Biochemist: Which surface of bacterial dihydrofolate reductase does this minibinder cover?

The target is: MILSVIVAVAENGVIGNAGRMPWHISEDLKRFKRITSGHPVVMGRKTFESLGSKPLPNRLNIVVTRNPEFTVPEGVVAVSSLEQVAEKYKDTAKEVFIIGGGEIYRQAVPLADKLYLTRIQAAPQGDTHFPEITADRWRMVWNETHPAAGETPAFEFTDYIRVGR

The starting binder is: QLTAEAKQDAAAFDDFAVTEDDENLTPEARAAKKKLAKKMKKRFLKIAPTASSAARRGFLLFTIGKLELIEKAGRKQ

Structural biologist: Binder helices 1 and 4 cover the target's loop around H24, the helix bearing L29 and K33, and the stretch from S50 to R59. Every structure and binding outcome here is computed, not measured. Each candidate is compared with the reference, the best design so far.

Biochemist: True or false: S53D with E71Q weakens binding.

Structural biologist: True, it is predicted to. Binder S53 hydrogen-bonds to the target's M21 backbone, and E71 pairs with target K33. Glutamine cannot keep that salt bridge, but this candidate has no reliable placement, so its contacts are unknown.

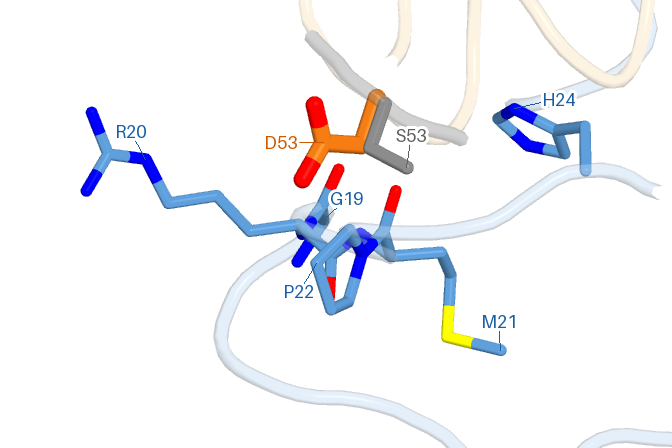
S53D overlaid on the reference pose near target M21 and H24, with the old side chain gray, the new orange and target residues blue. Each close-up shows one of several predicted models, with close polar atoms joined by dashes; the discussion ignores those that don't recur across predictions.

Biochemist: Do F62W and E68K leave binding better or worse?

Structural biologist: Worse, by prediction. Binder F62 rests against target K54, while E68 forms a salt bridge with target R59. Lysine might repel that arginine, though the new arrangement is uncertain.

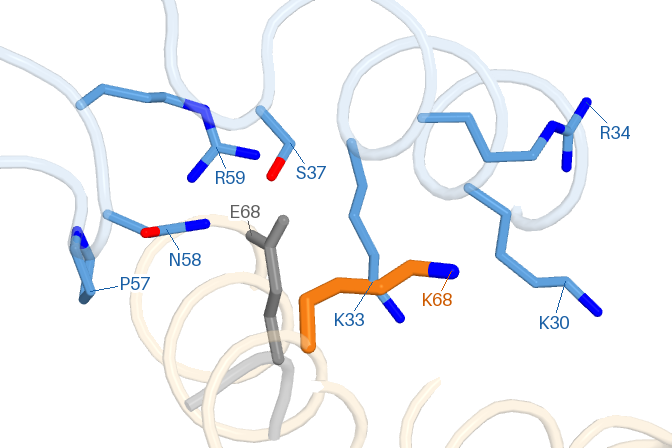
E68K overlaid on the reference pose near target S37, N58 and R59.

Biochemist: Is L60I with K66W likely to make the binder stickier?

Structural biologist: No, it is expected to be less sticky. Binder L60 lies against target H24 and L29; K66 only grazes target P57. Isoleucine's branching may fit poorly, but no dependable structure confirms that.

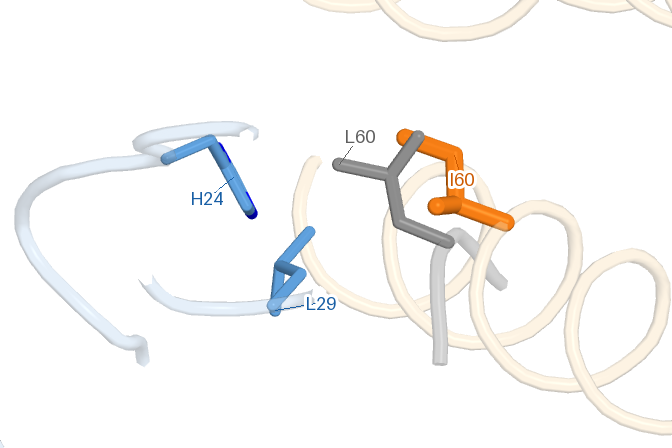
L60I beside target H24 and L29.

Biochemist: True or false: the R56M, E68N candidate binds less tightly than the reference.

Structural biologist: True, as modelled. Binder R56 just brushes target H24, whereas E68 hydrogen-bonds to target S37 and N58 besides pairing with R59. The new contacts are unresolved, but asparagine is shorter than glutamate and uncharged.

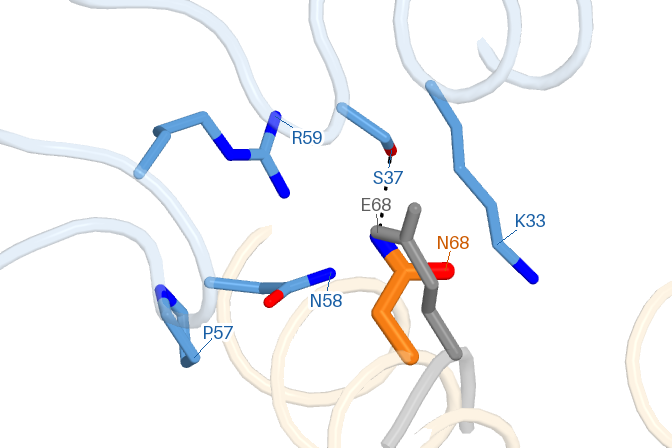
E68N beside target S37, N58 and R59.

Biochemist: True or false: D15L with G58Y makes a weaker binder.

Structural biologist: True, predicted binding weakens. Leucine cannot keep binder D15's hydrogen bond to target S26, and tyrosine may crowd target S50 and L51, which glycine skims. Without a trustworthy pose, that remains inference.

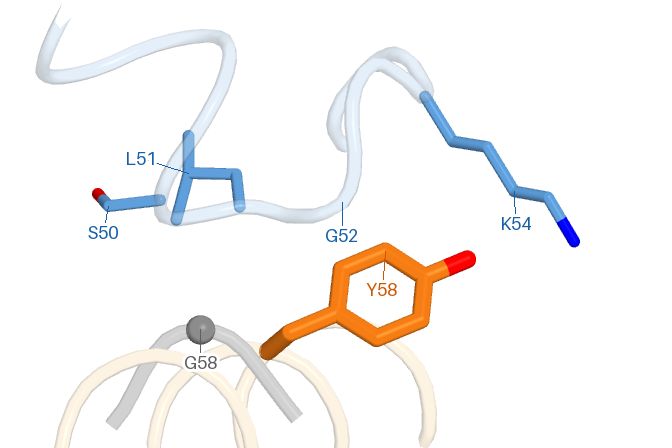
G58Y beside target S50 and L51.

Biochemist: Tell me whether R57I with E71D binds better or worse.

Structural biologist: Worse, in the prediction. Binder R57 leans on target H24, and E71 reaches target K33. Both replacements are shorter and may miss those partners, though their placement is unclear.

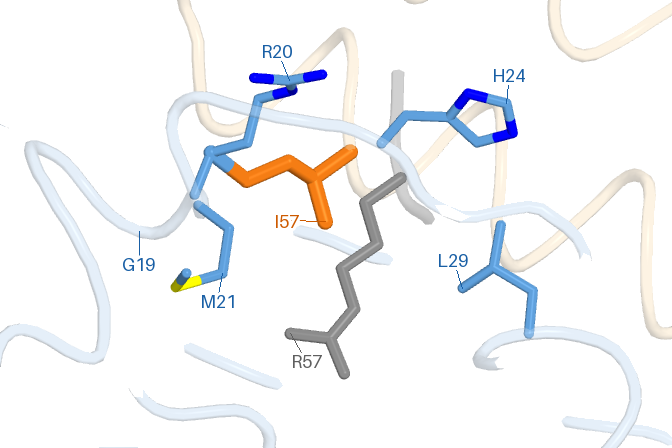
R57I beside target M21, H24 and L29.

Biochemist: Are D9S and L69K likely to make it stickier?

Structural biologist: No, computed binding falls. Binder D9 hydrogen-bonds to target H24, and L69 covers target P57. Serine may fall short, and lysine brings charge to a nonpolar contact, but the modelled complex is too uncertain to tell.

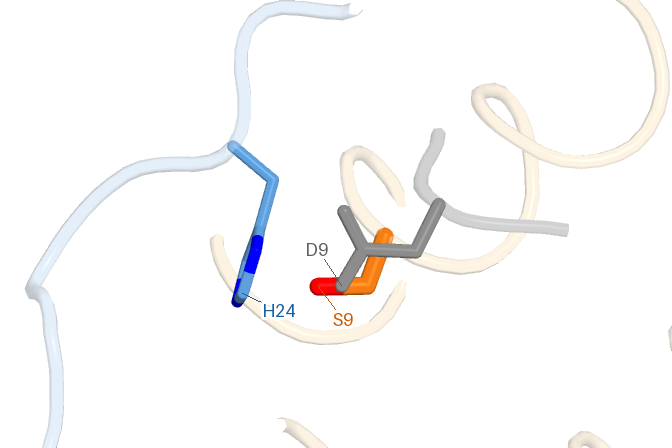
D9S beside target H24.

Biochemist: True or false: the A54G, F62Q candidate binds less tightly than the reference.

Structural biologist: False; it is predicted to bind far more tightly. Where binder F62 rests on target K54, Q62 hydrogen-bonds to the backbone of target L51 and K54 and contacts L56. An amide plausibly suits this exposed backbone better than a ring. Binder position 54 stays peripheral, and S53 gains a hydrogen bond to target H24. Neither mutation is tested alone; both enter the new reference.

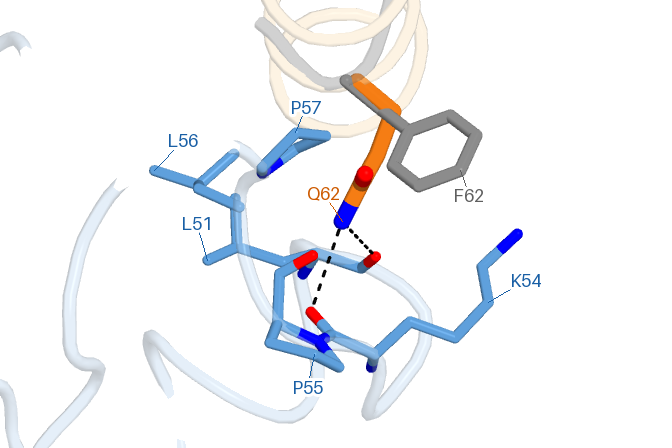
F62Q beside target L51, K54 and L56.

Biochemist: True or false: F16L with Q62F weakens this reference.

Structural biologist: True, predicted binding is much weaker. Restoring phenylalanine removes binder Q62's hydrogen-bonding amide, while F16L shrinks a side chain lying across target S26, L29 and K30. No clear pose emerges, and either could matter.

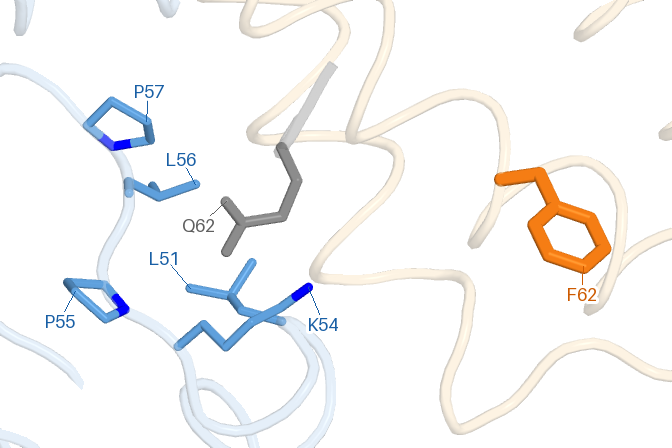
Q62F overlaid on the reference pose near target L51, K54 and L56.

Biochemist: Does L61M with L69F bind better or worse?

Structural biologist: Far worse, as computed. Binder L61 nestles among target L29, F32 and L51, and L69 meets target P57. Both replacements remain hydrophobic, suggesting shape matters, although their contacts cannot be assigned.

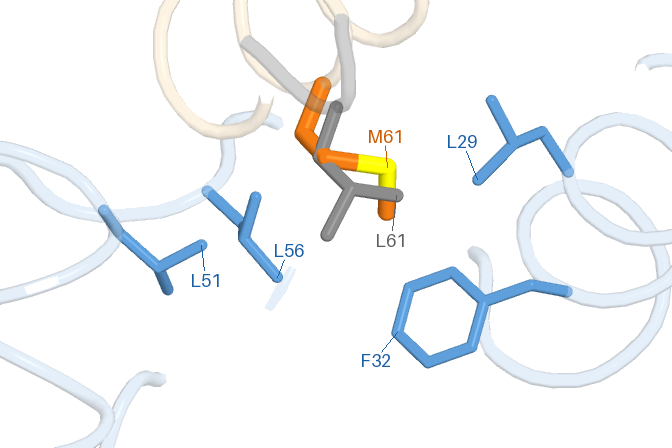
L61M beside target L29, F32 and L51.

Biochemist: Is D9N with S52V likely to be stickier?

Structural biologist: No, it is predicted to be much less sticky. Binder D9 hydrogen-bonds to both backbone and side chain of target H24; binder S52, in a loop, has no steady partner. Losing the charge or disturbing that loop might explain it, but the binding geometry is unresolved.

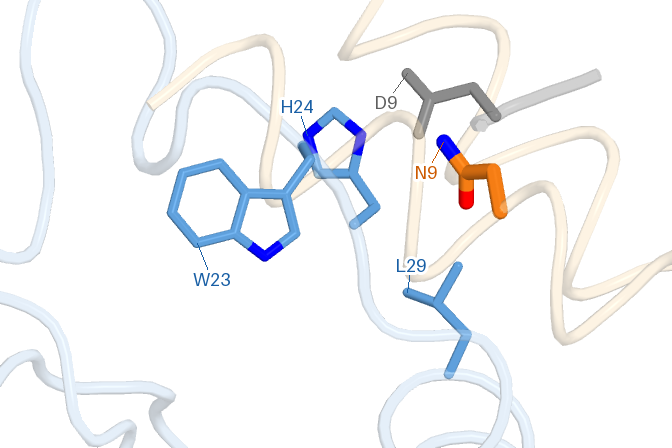
D9N overlaid on the reference pose near target W23 and H24.

Biochemist: True or false: the S53Y, R57L candidate binds less tightly.

Structural biologist: True, its modelled binding is weaker. Binder Y53 lies against target G19, M21 and H24 but lacks serine's hydrogen bonds, a possible cost. Binder L57 keeps arginine's contact with target H24 and adds L51. Nearby, binder Q62 loses its bond to target L51 and gains one to P55.

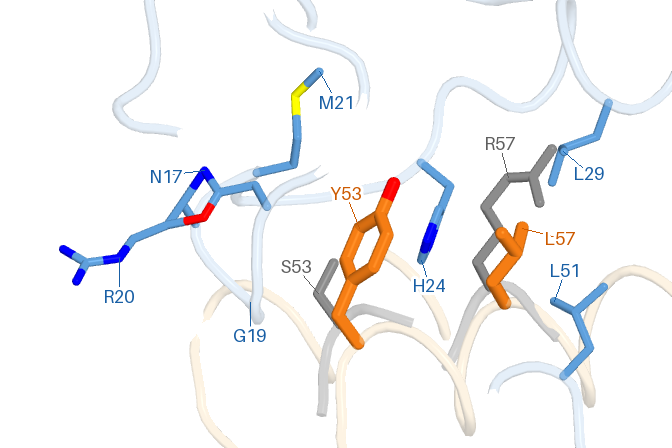
S53Y and R57L beside target G19, M21, H24 and L51.

Biochemist: True or false: D9E with L69E makes a weaker binder.

Structural biologist: True, far weaker by prediction. At binder position 9, glutamate keeps the charge but may be too long for target H24; at 69, it could put charge against target P57. Neither can be placed reliably.

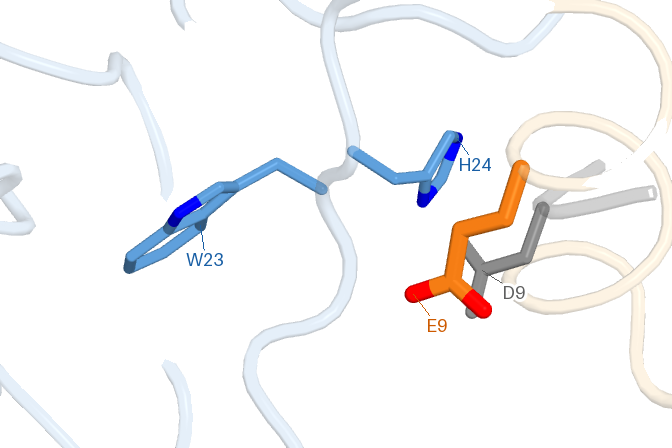
D9E beside target W23 and H24.

Biochemist: Tell me whether D9Y with E68Y binds better or worse.

Structural biologist: Much worse, the prediction says. Bulky rings replace the carboxylates that engage target H24 and R59, plausibly disrupting both polar anchors, though no convincing complex shows how.

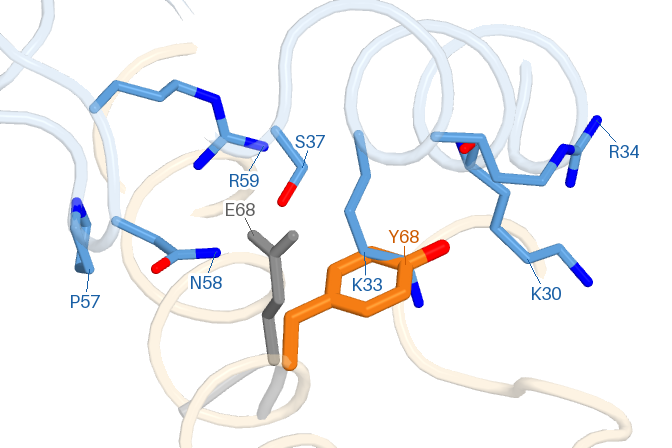
E68Y overlaid on the reference pose near target S37, N58 and R59.

Biochemist: Is A12I with R57L likely to make it stickier?

Structural biologist: Yes, it is expected to be stickier. Binder A12 hardly reaches target S26, whereas I12 fits against H24, S26 and L29. Binder L57 again spans target H24 and L51, and binder A55 gains a backbone hydrogen bond to target S50, though binder L61 leaves target L29. Added nonpolar packing may explain the gain. R57L also appears in a losing candidate, so it cannot take sole credit. Both mutations are kept.

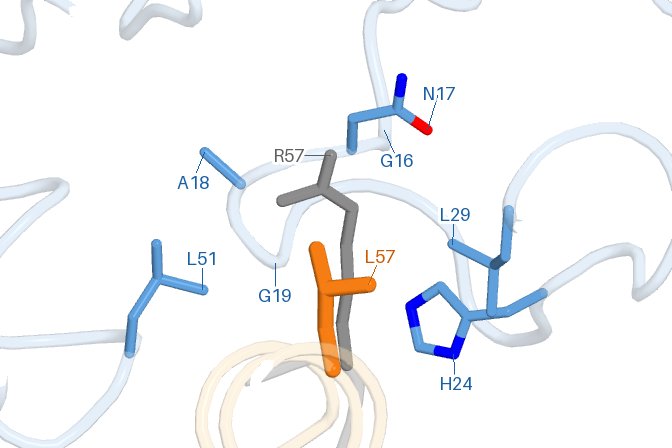
R57L beside target H24, L29 and L51.

Biochemist: Which design ranks best overall?

Structural biologist: That candidate, carrying A12I, A54G, R57L and F62Q, is predicted to bind far better than the start, with a confidently modelled interface.

Its sequence is: QLTAEAKQDAAIFDDFAVTEDDENLTPEARAAKKKLAKKMKKRFLKIAPTASSGARLGFLLQTIGKLELIEKAGRKQ

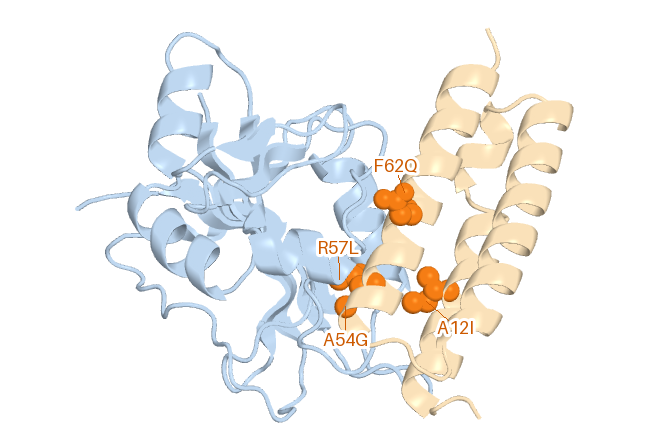
The final complex, with the target pale blue, the binder pale orange and side chains differing from the start as orange spheres.

Biochemist: What does this target want from a binder?

Structural biologist: The predictions favor a hydrophobic center: binder I12, F16, L57, L60, L61 and I64 over target H24, L29, F32 and L51. Around it, they favor well-matched polar groups: binder D9 and a small S53 at target H24, D15 at target S26, Q62 at the target loop's backbone, and acidic E68 and E71 facing target R59 and K33.

They disfavor replacing binder D9, removing E68's charge, adding rings at 53 or 58, and swapping the leucines at 60, 61 or 69. Because the mutations come in pairs, each single-position preference remains an inference.